Scientist: The target is 5-formyltetrahydrofolate cyclo-ligase from Ilumatobacter sp. What is the site like?

Colleague: It combines hydrophobic side chains on strands with loops and a short helical stretch that carry several charges. All structures and outcomes here are computed rather than measured.

Scientist: The target sequence is: MRVLRRSVADPVERSRAIVRQLRSMPDVQRADTVMAFTPVAGEPDVTELMVHGGVLPEHEPDPASVDVVIVPGLAFTPRGDRLGQGGGWYDRFLAGLRPDAVTIGVGFHEQVVDHLPVESHDIRLHHIVTA

The starting minibinder, 85 residues long, is: MPEGETEEEQRERLKAELIEVLGKMGFDPEDADKVLDELPDIKIMILAALAEAARNGSSGTRKSARKVLEKQFREALEEYRRENQ

A model of the two together, with the target as the first chain:
């Protein structure tokens, strides 16, 4: 088990807990179009949200067409700061959202830190959901 | 990320970079190696991203990233020591 790599504990159960939290949010319940993501190593799997429709980054959706964006990252603060993995794709996509769109960062609780080295003009996420 | 690199090769490369950075901050390389070996991949990636920001960020970002890296690693070191007493 520890020989090959180190995973967070119980990632499947904790991913399901995150999905349950997301589904309980009024902004998600009201949304016509929710953008999620396909997880990479260390990210929660929230693809269950896609069962009833949704969009992914590879669909190249118009930012103006999305009501809720579920956002991955390496780390988050409780205030909505996010540390991404590079490339800047989400930073650019989020900048094009409608003012009424809602942004929700998701991660395991190990990804929450008190502070991140962010610039004052960086966009803060509206909510952070962890388990 | 280098093309063709496995997840294990990535982890080992990031650990080596982290041990060097942490050593310059005053942490014992042997302690760093032991602590990093016990961390989940996601924690390694977070620490490595902070180390990158500490080297290549804007002036204010570099100082802030170093402080966050030190705090995160020190917490991991303290937890490691508690679990291995």
């Amino acid at each position: 088990m520890r020989v090959l790599r180190r995973s967070v504990a119980d990632p499947v159960e904790r991913s399901r807990a995150i999905v349950r939290q997301l589904r309980s949010m009024p902004d998600v319940q009201r949304a016509d179009t929710v953008m999620a993501f396909t997880p990479v190593a260390g990210e929660p799997d929230v693809t269950e949200l896609m069962v009833h429709g949704g969009v992914l980054p590879e669909h190249e959706p118009d930012p103006a067409s999305v009501d809720v964006v579920i956002v991955p990252g390496l780390a988050f603060t409780p205030r909505g700061d996010r540390l991404g993995q590079g490339g800047g794709w989400y930073d650019r996509f989020l900048a094009g959202l409608r003012p009424d769109a809602v942004t929700i960062g998701v991660g395991f609780h190990e990804q929450v830190v008190d502070h991140l080295p962010v610039e004052s003009h960086d966009i803060r996420l509206h909510h952070i959901v962890t388990a | 990320m280098p093309e063709g690199e496995t997840e294990e090769e990535q982890r080992e490369r990031l650990k080596a970079e982290l041990i060097e950075v942490l050593g310059k901050m005053g942490f014992d390389p042997e302690d760093a190696d032991k602590v990093l070996d016990e961390l989940p991949d996601i924690k390694i990636m977070i620490l490595a991203a902070l180390a990158e920001a500490a080297r290549n960020g804007s002036s204010g970002t570099r100082k802030s990233a170093r402080k966050v890296l030190e705090k995160q690693f020190r917490e991991a070191l303290e937890e490691y020591r508690r679990e291995n007493q």

Taking that as the baseline, what do the binder substitutions K43E and S64L do?

Colleague: They are predicted to impair binding. K43 hydrogen-bonds to the backbone of target E110, whereas E43 finds no lasting partner. Binder D41 also loses its backbone hydrogen bond with target R6. Position 64 still meets target P117, so suspicion falls on the charge reversal.

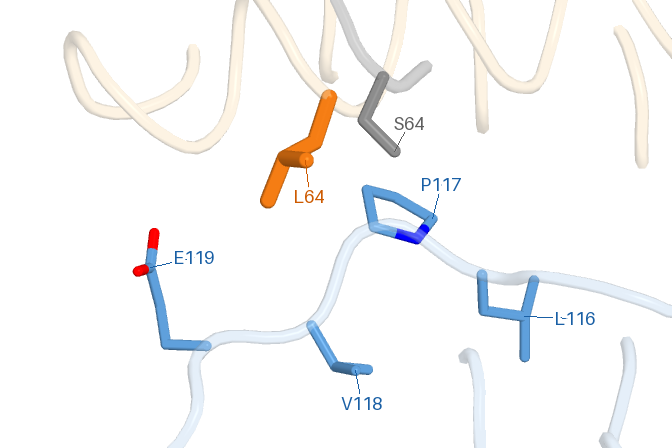
S64L beside target L116, P117, V118 and E119, with the old side chain gray, the new one orange and target residues blue. The close-ups each come from a single predicted structure, whose polar contacts are dashed; a bond that most other predictions lack is treated as absent in the text.

Scientist: What about I42V with K43N?

Colleague: Computed binding goes down. I42 rests against target Q111, while the shorter valine only grazes it and target L74. The hydrogen bonds from binder positions 43 and 41 disappear again.

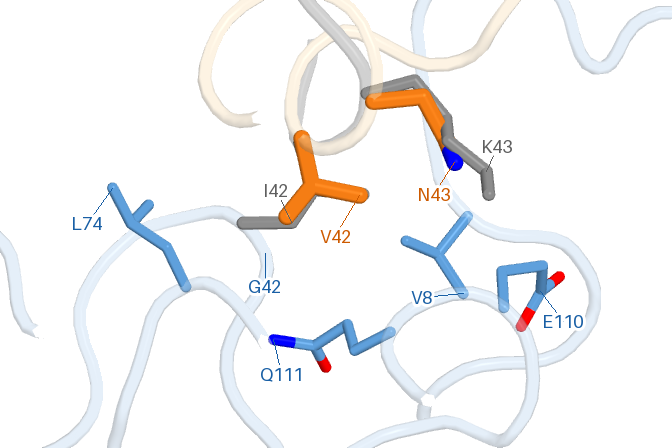
I42V and K43N near target L74, E110 and Q111.

Scientist: And D41N with A65V?

Colleague: A predicted loss. N41 keeps the backbone bond to target R6, and V65 still meets target P117. However, binder L50 and S64 lose that proline, and S58 loses its hydrogen bond to target E119. The bulkier valine may push the target loop away.

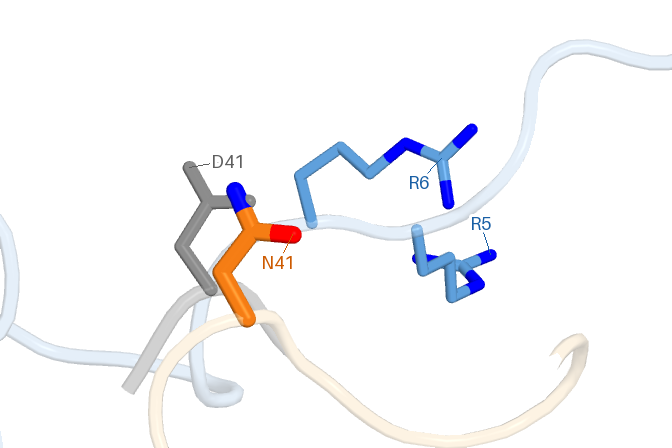
D41N beside target R5 and R6.

Scientist: How do I42L and L50F fare?

Colleague: This variant is expected to be a weaker binder. L42 retains target Q111, and F50 adds target L116 to its partners L83 and P117, but binder D41 loses its backbone bond. Extra hydrophobic contact does not guarantee a gain.

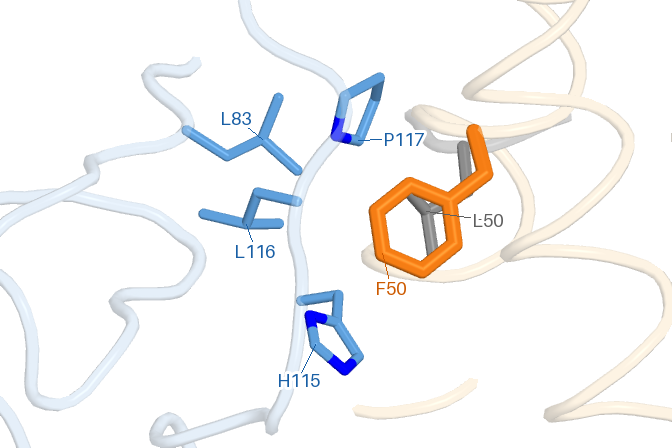
L50F among target L83, H115, L116 and P117.

Scientist: What happens with E7R, D37E, I42A and I46R?

Colleague: A large predicted loss, with no reliable placement of the binder. In the baseline, I42 meets target Q111 and I46 sits against target L74 and A75. Trimming one and charging the other plausibly spoils that packing, though no substitution is isolated.

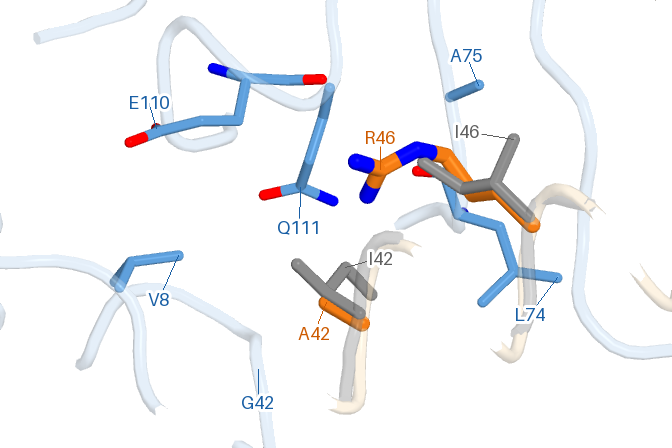
I46R and I42A overlaid on the baseline pose, near target L74, A75 and Q111.

Scientist: And E7R with L50A?

Colleague: Computed binding falls steeply, and the docking is again uncertain. E7 only brushes target A41, whereas L50 lies against target L83 and P117. Alanine probably cannot fill that space, although E7R may contribute.

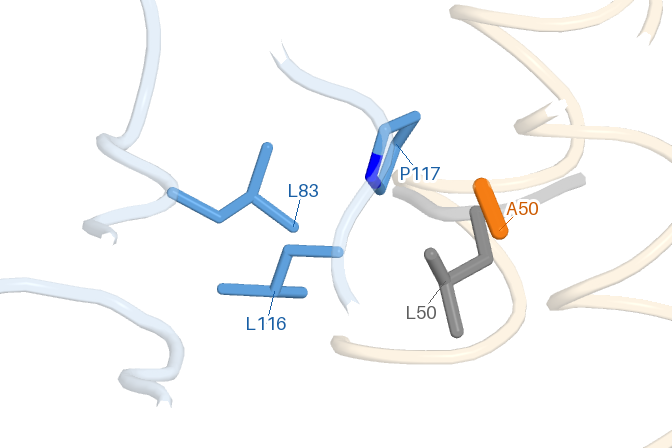
L50A beside target L83, L116 and P117.

Scientist: What do D37E and T61K do?

Colleague: They are predicted to improve binding, and both enter the baseline. D37 hardly reaches target R6, while the longer E37 forms a salt bridge with target R2. K61 trades threonine's hydrogen bond to target E119 for packing against target P117 and E119. Either could explain the gain.

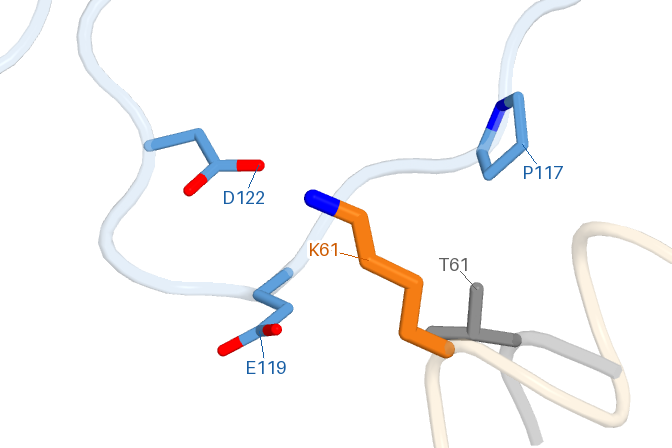
T61K near target P117, E119 and D122.

Scientist: How about E52N with A53L?

Colleague: Computed binding goes up, so both are kept. Position 52 stays out of contact, while leucine lightly reaches target L83 and P117, which alanine does not. That may extend the hydrophobic patch, although binder K43 stops packing against target E110.

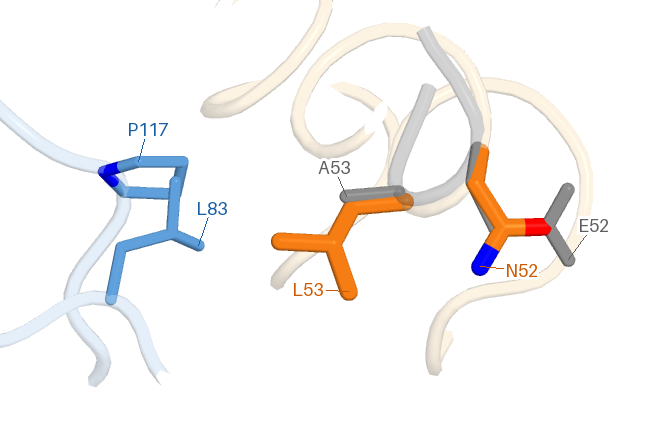
A53L and E52N with target L83 and P117.

Scientist: What does the trial of L39Q and L50M show?

Colleague: Predicted binding is about level, and the baseline stays. Q39 gives up a faint contact with target R6, and M50 keeps target P117 but loses L83. Binder Q72 also leaves target V113. New contacts with target L4 may compensate.

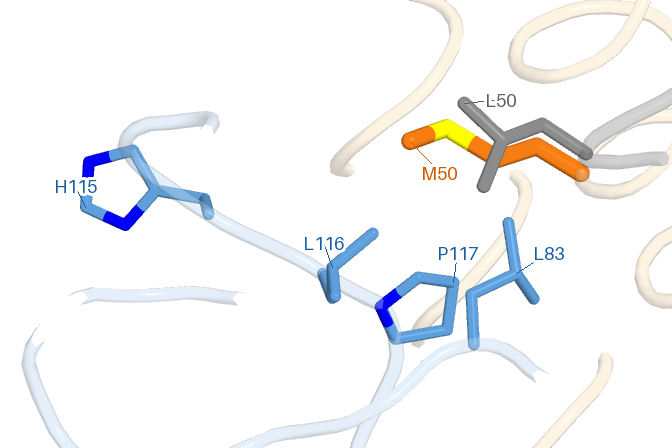
L50M among target L83, H115, L116 and P117.

Scientist: And L50A, L53Y, K61I and A65E together?

Colleague: They are predicted to impair binding severely, leaving no trustworthy pose. In this baseline K61 forms a salt bridge with target D122, which isoleucine cannot make. The set also shrinks binder L50 and puts a charge beside target P117, so several causes are plausible.

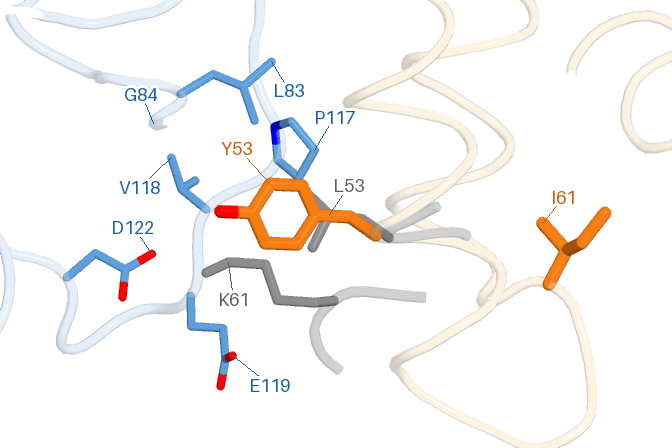
K61I and L53Y overlaid on the baseline pose, near target L83, P117, E119 and D122.

Scientist: What about P40D with A49R?

Colleague: Computed binding is essentially unchanged, and neither is kept. D40 sits more closely against target R6 than proline does. A49 meets only target L83, while arginine adds target L74, Q85 and a hydrogen bond to the G84 backbone. These contacts don't explain the lack of gain.

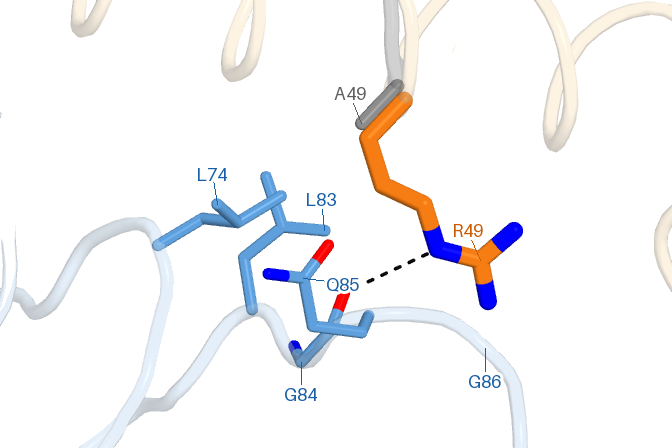
A49R beside target L74, L83, G84, Q85 and G86.

Scientist: How do R11K, E37R, K43S and S58V fare?

Colleague: The result is expected to be a much weaker binder. The pose shifts, and E37's salt bridge, now with target R5, disappears, as do the hydrogen bonds from K43 and S58 to target E110 and E119. These polar links may jointly orient the binder.

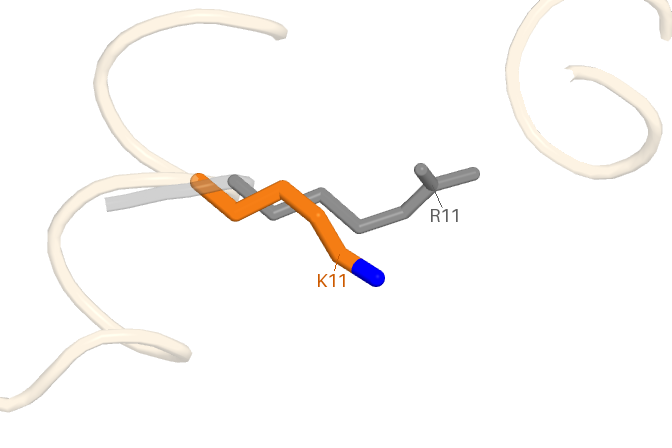
R11K, with the baseline binder overlaid on the variant's pose and no target residue near enough to draw.

Scientist: And A49N with S64A?

Colleague: A predicted loss. Position 49 switches from target L83 to L74, while position 64 keeps target P117. A polar amide may sit poorly between those leucines, though the arginine trial argues against a simple ban on polarity.

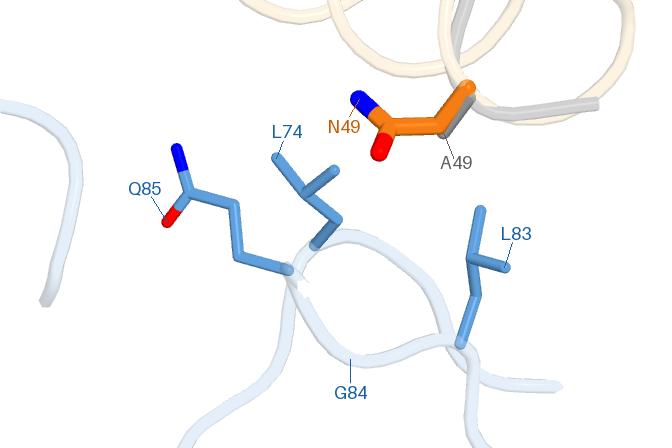
A49N near target L74, L83, G84 and Q85.

Scientist: What comes of E38S, P40S, M45Q and V68I?

Colleague: A predicted gain, and all four carry forward. I68 touches target H115, L116 and P117 as valine does, perhaps more snugly. Q45 keeps target L74, and S40 remains marginal. Yet S38 loses glutamate's salt bridge and hydrogen bond with target R6, and binder S64 loosens from target P117, so the contacts give no clear explanation.

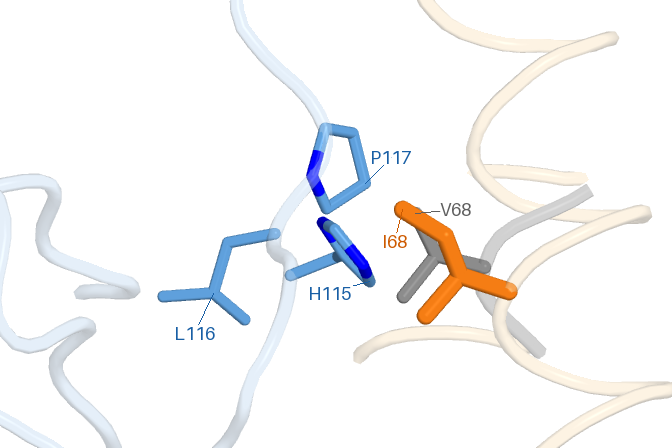
V68I beside target H115, L116 and P117.

Scientist: What about K61H with S64K?

Colleague: Computed binding goes down. H61 replaces the salt bridge to target D122 with a hydrogen bond, and binder S58 loses its bond to target E119. New hydrogen bonds from H61 to target E119 and from K64 to target V118 apparently cannot compensate.

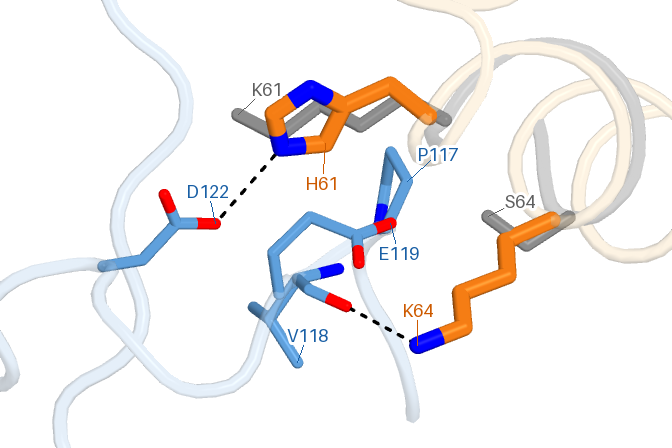
K61H and S64K with target P117, V118, E119 and D122.

Scientist: And I46H with K61W?

Colleague: A large predicted loss, with no dependable bound arrangement. Histidine puts a polar ring where isoleucine meets target L74 and A75, and tryptophan removes the charge that pairs with target D122. Either could be responsible.

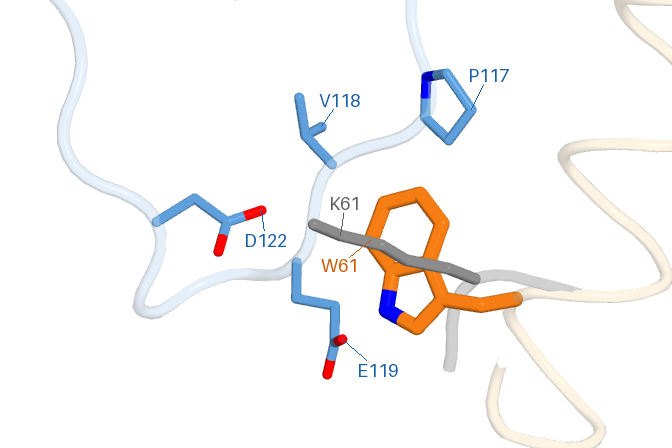
K61W overlaid on the baseline pose, beside target P117, V118, E119 and D122.

Scientist: What do P2L and A49G do?

Colleague: They are predicted to improve binding and join the baseline. Position 2 has no lasting contact either way, and glycine only skims target L83 and L74. Binder Q45 and I46 lose target L74, but I42 gains target F108 and E110, and binder E7 settles against target A41. Removing the methyl group may let the helix reseat.

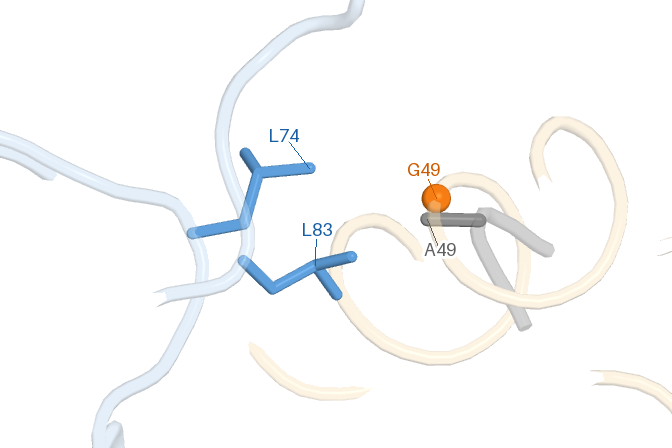
A49G near target L74 and L83.

Scientist: How about R11F with S38E?

Colleague: This is expected to be a weaker binder. R11 lies against target R6 despite their like charges, whereas neither F11 nor E38 holds a contact. Binder E8 loses its salt bridge and D41 its backbone bond with that arginine, and binder E7 leaves target A41. R11 may support this whole arrangement.

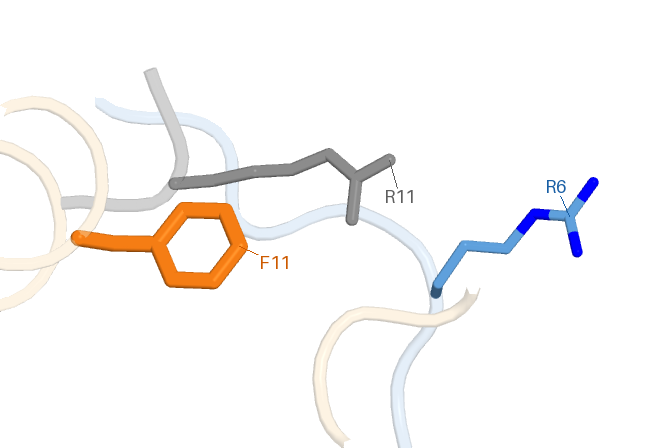
R11F beside target R6.

Scientist: And I42Y with E83W?

Colleague: Computed binding drops sharply. Tyrosine hydrogen-bonds to the backbone of target G42 but loses isoleucine's contact with target F108. Binder E8 loses its salt bridge, and K61 comes off target P117. Binder position 83 stays outside the interface, so the bulky tyrosine is the likelier cause.

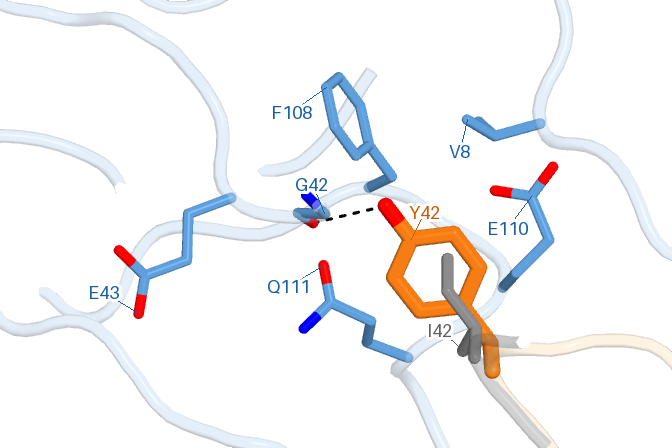
I42Y among target V8, G42, F108, E110 and Q111.

Scientist: Which design comes out best overall?

Colleague: The one carrying P2L, D37E, E38S, P40S, M45Q, A49G, E52N, A53L, T61K and V68I. It is expected to be a much stronger binder than the start, and its interface is modelled with confidence.

Its sequence is: MLEGETEEEQRERLKAELIEVLGKMGFDPEDADKVLESLSDIKIQILAGLANLARNGSSGKRKSARKILEKQFREALEEYRRENQ

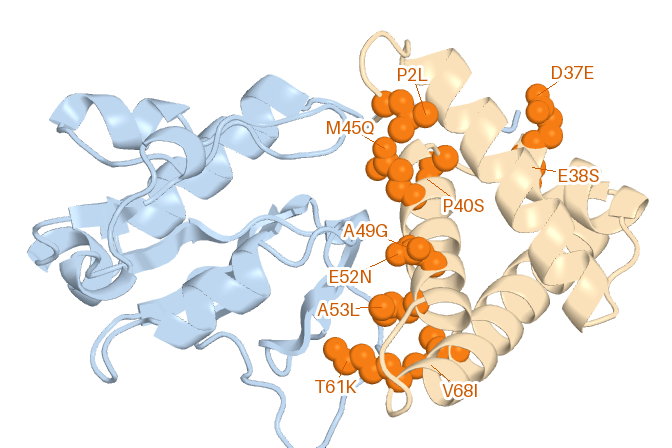
The whole final complex, with the target pale blue, the binder pale orange and side chains that differ from the start as orange spheres.

Scientist: So what does this target want from a binder?

Colleague: Since substitutions come in groups, individual preferences are inferences. The predictions favor aliphatic packing: binder I42 against target V8, F108, E110 and Q111, binder I46 against target A75, and binder L50 and L53 against target L83 and P117. The binder's small A65 and branched I68 complete the cover over that proline, and glycine appears to suit position 49.

Around this core, they favor binder K61 pairing with target D122, binder S58 bonding to target E119, and binder E8, R11 and the D41 backbone gathered at target R6. They disfavor replacing binder K43, shrinking L50 to alanine, swapping I42 for a smaller or aromatic side chain, putting polar or charged groups at 46, and removing the positive charge at 61.